Interviewer: The target is an R-spondin Fu-CRD domain-containing protein from Otophysi: MCFHVAEKRPALFQRQSFRQMLQNLFLVQMHWQLLALLYLVCQTLISTFAVRKRSESWRQDCRSCLECSKENGCLRCSERLFLFLNRDGMRHHGSCVHSCPSGHFGLRGKDLNRCMKCKAPECERCFNKDFCTKCKGGYLLFKGKCFKNCPEGTFPQSTDCVEGCVLSMFGLWGEWSPCQHNGLSCGVRWGQQSRTRELSRNTPEETEALCPPQTESSKCRMKIKCPKDKRKNVRREERRKPQKMLKLFGNKTRHPVQRSSAQRRVTSSQ

The starting binder is this nanobody: QVQLQESGGGLVQAGGSLRLSCAASGNIRKIRMLGWYRQAPGKEREFVAAITRYGYTYYADSVKGRFTISRDNAKNTVYLQMNSLKPEDTAVYYCASDDNQYWGQGTQVTVSS

In silico complex, binder last:
């Protein structure tokens, strides 16, 4: 039906229309040939790239190798390298590595150093089969094992779970701050002083994020009288019952919070 | 690179004590853990003890309670205090990093009966 020419046209003009149809067929055939050529070029490029990649892998597998086989790769590595056996289809393929791949550790045997699997599949690096030193992504390391969530009493830090700060990591206490009450350093009988201690400078940088500076606060007595103009403000603030002395930092004195004291004293004083 | 140097090995009578040292140098910040292995003649190298950079310690069952591993971050040195030594503890002791990529030359420990 689509091949029916409905209009009357001179025979010569219909021959030109036939030539246009043949030219269109040649263009379609050229497109098909171009597509076929592109397919062949792609197949050739894929084939040469695959052969090149396979050849380079084979040479790398025999690098630093004392006994090498085309079929199984390296059989025996030089003294300081580890033999890594990888499954390639139905056979093993050996290569020599300076460091074992993820999930493996280096076992130094009598006659042969080889890569062995870490027991836990979550483990990226281990010290031996049973002791993980680095977990794969999504897991946290604690005491040689990998956890999705840190055990109770530990906190996630980078790739590890840590039990918090070890007090022996801290340096000496710094100097006490000036004795102050609401920013005033004079004219009040009692104020607060604080001191901090930070991690020793030899502590690893990752540990600094786990252990913020420790602060100790203490009640202190002010002995300095204010200049004349400041006494009025200081005396006003002195009557606002200072915070309890600290008991948590080896100082046995605590400044009580006033709310509970006020409730307790309702019947006794008023 | 990291270099590990052991010292402190020697001959001791059963029941005695020795202290091994492992000094680390080079780019040591990437090491998460240092530990000790030992290798008796004709045997594979076996794990003894390890310490993390945070000070957590781990021991093989055969040495737990007798050996103590510690770390001095200021000196980049790990120590293995070996008490109540037995003839079975006779071996070459190696210091190693967490993936056994870096290890020392070894120090001989001999426990006589």

Every structure and binding outcome here is computed rather than measured.

What happens to binding when the nanobody carries D98K?

Designer: It probably deteriorates sharply. In CDR3, D98 forms a salt bridge with target R125 and rests against target F127 and T133. With lysine, the binder cannot be placed reliably, plausibly because attraction to R125 becomes repulsion. The starting sequence remains the working design.

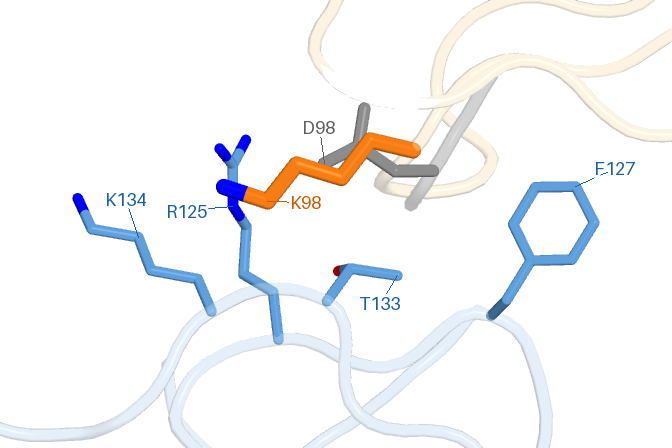
D98K is overlaid on the earlier pose, with the old side chain gray, the new one orange, and target R125, F127, T133 and K134 blue. These views use one predicted model apiece and draw its polar contacts as dashes; the text goes by what most predictions agree on, which may be fewer bonds.

Interviewer: Tell me whether T52N affects binding.

Designer: It seems to: predicted binding improves. Neither residue at this CDR2 position keeps a consistent contact with the target, so the contacts don't explain the gain. T52N enters the working design.

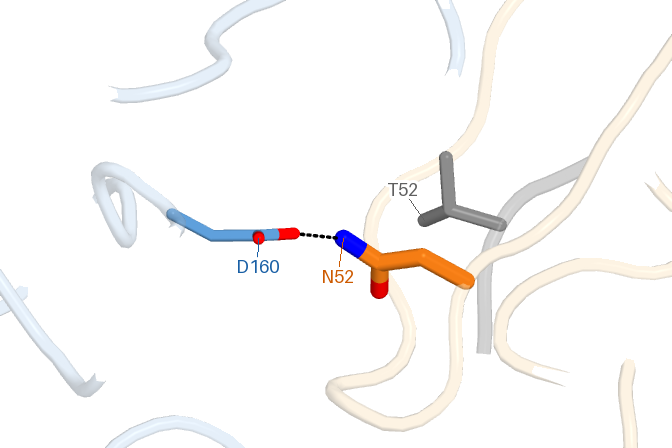
T52N is shown with target D160.

Interviewer: Is the D98W candidate a weaker or stronger partner?

Designer: Much weaker, by prediction, with no dependable binding position. Tryptophan cannot replace aspartate's salt bridge to target R125, and its bulk may fit poorly beside target T133. D98 stays.

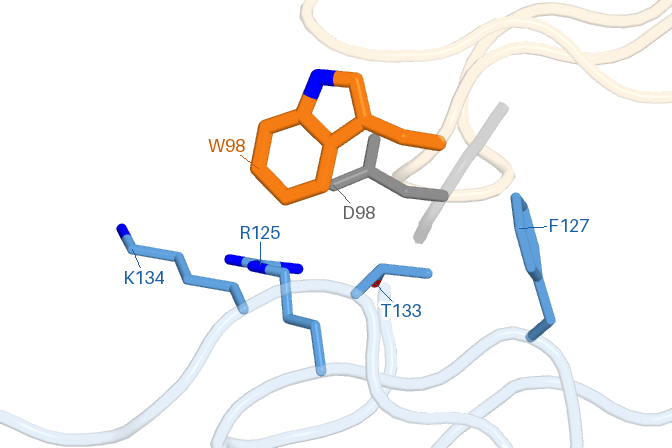
D98W is shown with target R125, F127, T133 and K134.

Interviewer: What happens with A50Y, Y54T, N100W and Q101H together?

Designer: Binding probably deteriorates. In CDR2, Y50 adds target F131 to alanine's contact with F127, but the shorter T54 loses target D160 and V162. In CDR3, W100 lies against target F82 and G106, giving up a hydrogen bond to the G106 backbone. Binder H101 touches target H98 and S99, trading a hydrogen bond to S99 for one to the H98 backbone. The whole binder also shifts, and no single substitution can be blamed. None is kept.

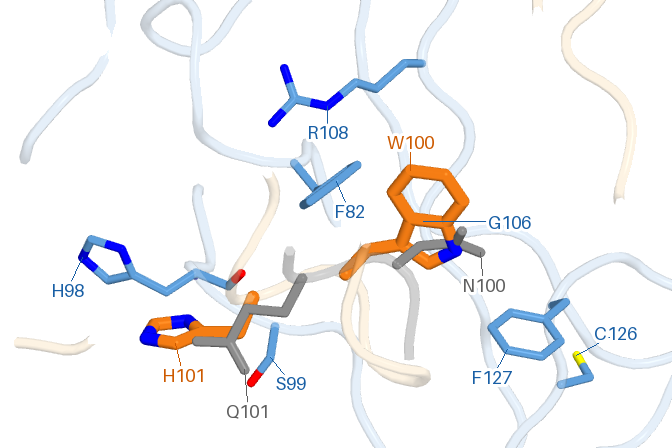
N100W and Q101H are shown with target residues including F82, H98, S99 and G106.

Interviewer: Does Y54K affect binding?

Designer: It seems to: modelled binding weakens. The tyrosine lies against target D160 and V162, whereas lysine only grazes target Q157. Binder Y56 also loses its contact with target E163. Lysine apparently gives up the ring's packing without pairing with D160 in return, so Y54 stays.

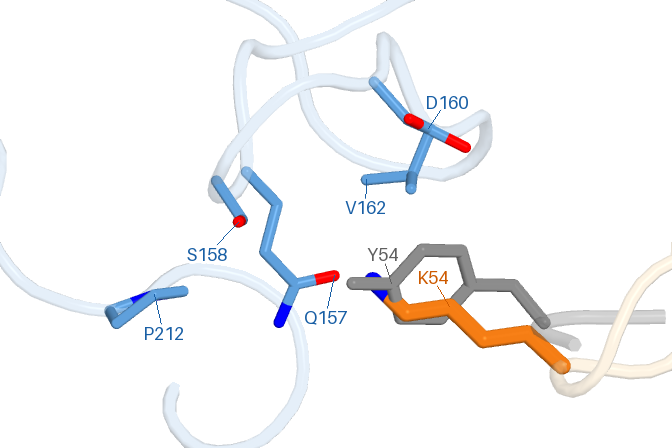
Y54K is shown with target residues including Q157, D160 and V162.

Interviewer: Is a candidate with R29Y, Y58V, S97M and D98Y weaker or stronger?

Designer: Far weaker, the prediction suggests, with no trustworthy arrangement of the complex. Beforehand, R29 in CDR1 has no lasting contact, Y58 in CDR2 meets target F131 and K143, and S97 in CDR3 brushes target F127. Losing the bridge from binder D98 to target R125 could suffice, given the other substitutions there, but this candidate doesn't isolate it. All four are dropped.

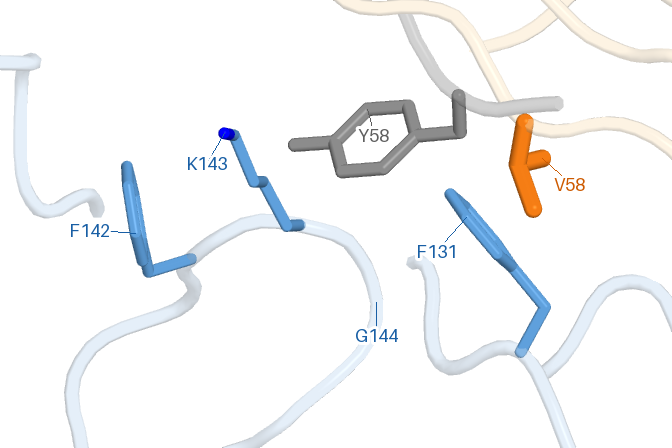
Y58V is shown with target F131, F142, K143 and G144.

Interviewer: What happens when the binder carries Y58H?

Designer: Binding probably improves. The smaller ring keeps target F131 and lets go of K143. Binder Y54 gains a hydrogen bond to target D160, binder Y56 moves from target E163 to F131, and binder R32 loses a hydrogen bond to target T159. Histidine may let its CDR2 neighbours settle more favorably. Y58H is carried forward.

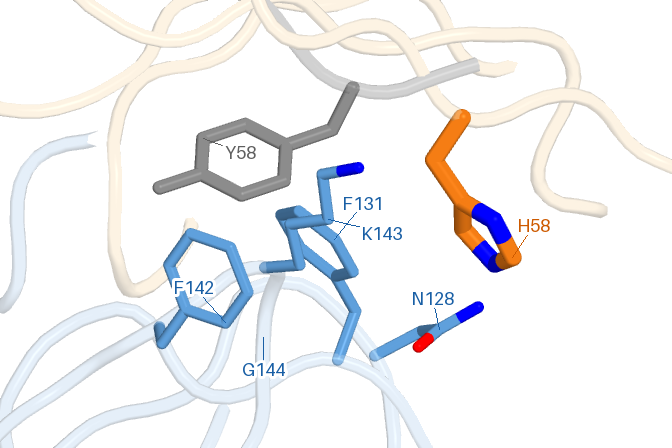
Y58H is shown with target residues including F131 and K143.

Interviewer: Tell me whether D99Y changes binding.

Designer: It seems to: expected binding improves. In the working design, this CDR3 aspartate makes a backbone-to-backbone hydrogen bond with target G106. Tyrosine instead lies against target R125, and aromatic rings often suit arginine's flat charged group. Binder K30 also gains a backbone hydrogen bond with R125, while binder R32 gains packing with target T133 but approaches R125's like charge. The added contacts may outweigh that repulsion and a lost hydrogen bond from binder N100 to target F127. D99Y is kept.

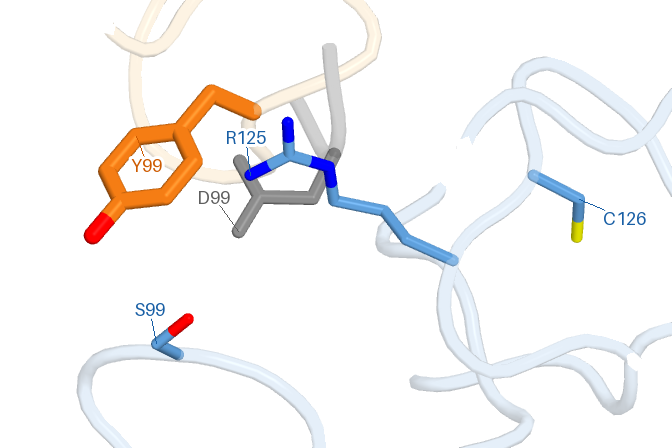
D99Y is shown with target S99, R125 and C126.

Interviewer: Is the Y56R candidate a weaker or stronger partner?

Designer: Much weaker, it appears from the prediction. Y56 in CDR2 sits against target F131 and K143, and with arginine no reliable pose emerges. Removing an aromatic partner for F131 while putting positive charge near K143 is a plausible cause. Y56 stays.

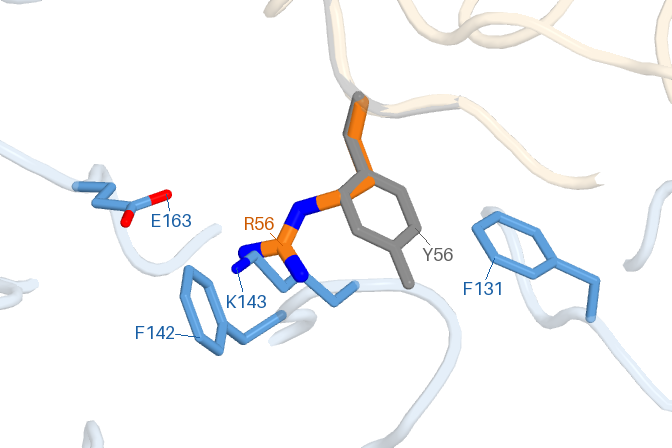
Y56R is overlaid on the earlier pose with target F131, F142, K143 and E163.

Interviewer: What happens to binding with Y54R?

Designer: It probably stays level. Arginine replaces tyrosine's packing against target D160 with a salt bridge, apparently an even trade. Lysine makes no such bridge, which suggests that engaging D160 matters more than charge alone. The working design is unchanged.

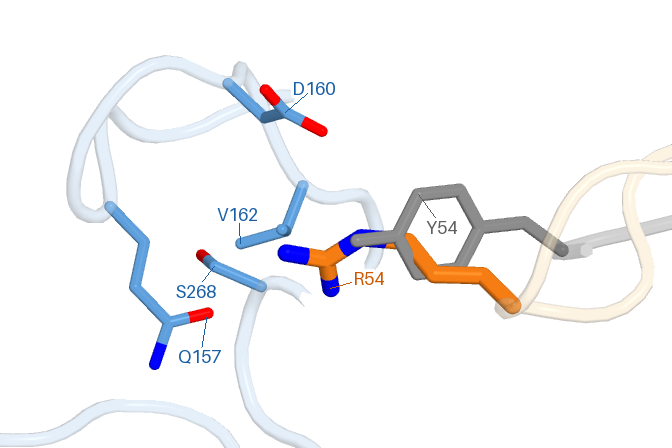
Y54R is shown with target residues including Q157, D160 and V162.

Interviewer: Does R32H affect binding?

Designer: It seems to: computed binding weakens greatly. Despite lying near positive target R125, R32 in CDR1 contacts target T133 and K134, hydrogen-bonds to the T133 backbone and T159, and forms a salt bridge with D160. Histidine sustains none of this, probably because it is shorter and mostly neutral. Backbone hydrogen bonds linking binder K30 to target R125 and binder R45 to target R108 also vanish, and gains elsewhere don't compensate. R32 stays.

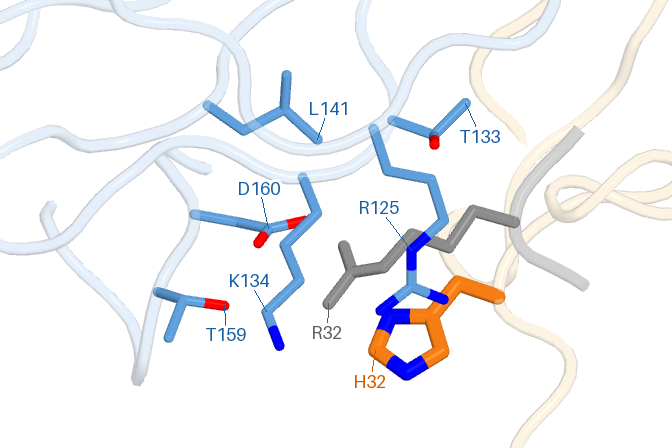
R32H is shown with target residues including R125, T133, K134, T159 and D160.

Interviewer: Is the L34Y candidate weaker or stronger?

Designer: Far weaker, by prediction. Both side chains at this CDR1 position only skim target F127, so direct contacts don't explain it. Elsewhere, binder K30, R32 and R45 lose interactions with target R125, T133 and R108, respectively. This position usually faces into a nanobody's core, where tyrosine might disturb the loop's support. L34 stays.

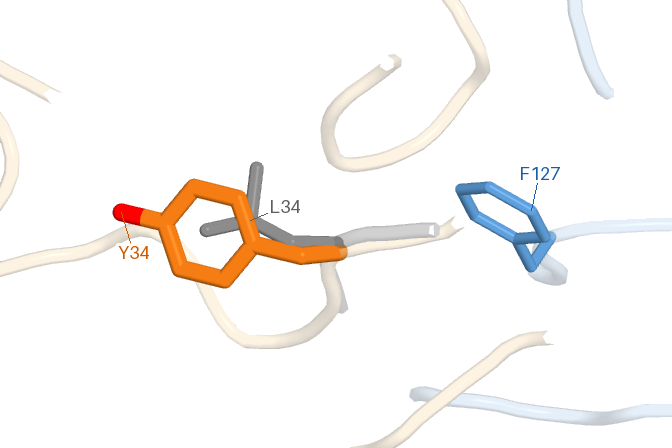
L34Y is shown with target F127, with the old binder overlaid on the new pose.

Interviewer: What happens with K30G, M33A, Y54R and Q101G together?

Designer: Binding probably improves. G30 in CDR1 and G101 in CDR3 preserve backbone hydrogen bonds with target R125 and R108, respectively. In CDR1, A33 keeps target F127 but gives up methionine's contacts with F131 and T133. Binder A50 and N52 now reach F131, perhaps using the freed space. Binder R54 forms a salt bridge with target D160, while binder R32 loses its own bridge there and its hydrogen bond to target T133. Y54R alone is level, so the gain seems to need something else in the set, though no one substitution can be credited. All four join the working design.

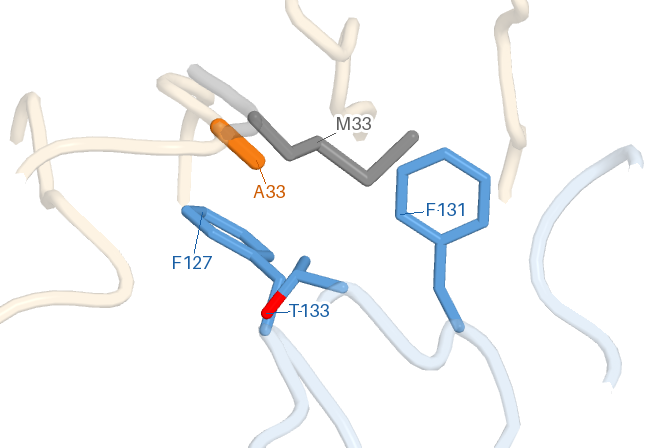
M33A is shown with target F127, F131 and T133.

Interviewer: Tell me whether N100P affects binding.

Designer: It doesn't appear to in the prediction. The CDR3 asparagine only brushes target H98 and S99, while proline settles against S99. Binder Y99 gains contacts with target S99 and R125, but binder A33 loses target F127 and binder G101 loses its hydrogen bond to target R108. These changes may cancel, and N100 stays.

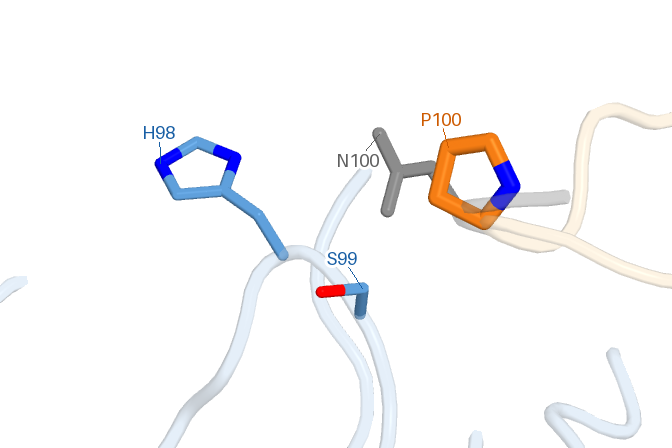
N100P is shown with target H98 and S99.

Interviewer: Is the D98L candidate a weaker or stronger partner?

Designer: Much weaker, as modelled, with no convincing placement on the target. Leucine roughly resembles aspartate in shape, but can make neither its salt bridge to target R125 nor its hydrogen bond to target T133. That points to the carboxylate as the important feature. D98 stays.

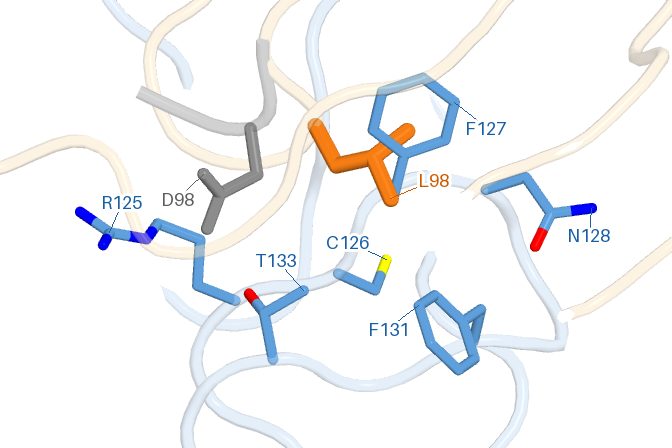
D98L is overlaid on the earlier pose with target residues including R125, F127 and T133.

Interviewer: Which design comes out best overall?

Designer: The one carrying K30G, M33A, T52N, Y54R, Y58H, D99Y and Q101G. It is predicted to bind far better than the start, with a confidently modelled interface: QVQLQESGGGLVQAGGSLRLSCAASGNIRGIRALGWYRQAPGKEREFVAAINRRGYTHYADSVKGRFTISRDNAKNTVYLQMNSLKPEDTAVYYCASDYNGYWGQGTQVTVSS

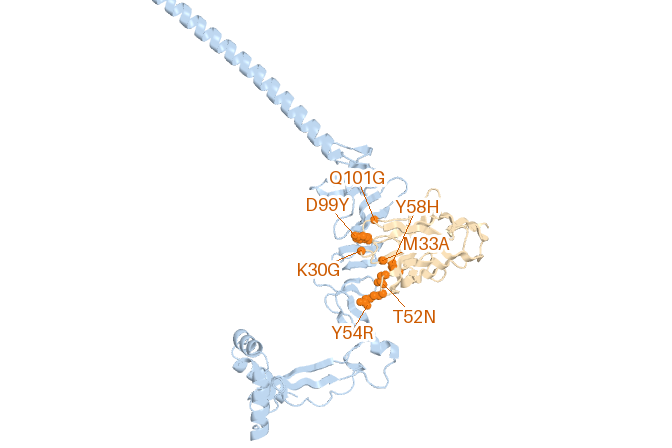
The final complex shows the target in pale blue and the binder in pale orange, with side chains that differ from the start as orange spheres.

Interviewer: What does this target want from a binder?

Designer: The predictions favor aspartate at binder position 98, facing target R125 and T133, and a long arginine at 32, beside target T133 and K134. They prefer tyrosine to aspartate at binder position 99.

They also favor covering the target's aromatic pair. Binder A33, Y37, F47, A50 and A96 surround target F127, while binder A50, N52 and H58 meet target F131. Nearby, binder position 56 suits tyrosine, against target F142, K143 and E163, and position 54 suits tyrosine or arginine, either of which reaches target D160. Binder framework residues Y37, R45 and W103 cover target L107 to G109, although no candidate tests them. Glycine suffices at binder positions 30 and 101, where the contacts use the backbone.

In the binder, the predictions argue against positive or hydrophobic replacements at 98, histidine at 32, tyrosine's bulk at 34, lysine at 54 and arginine at 56.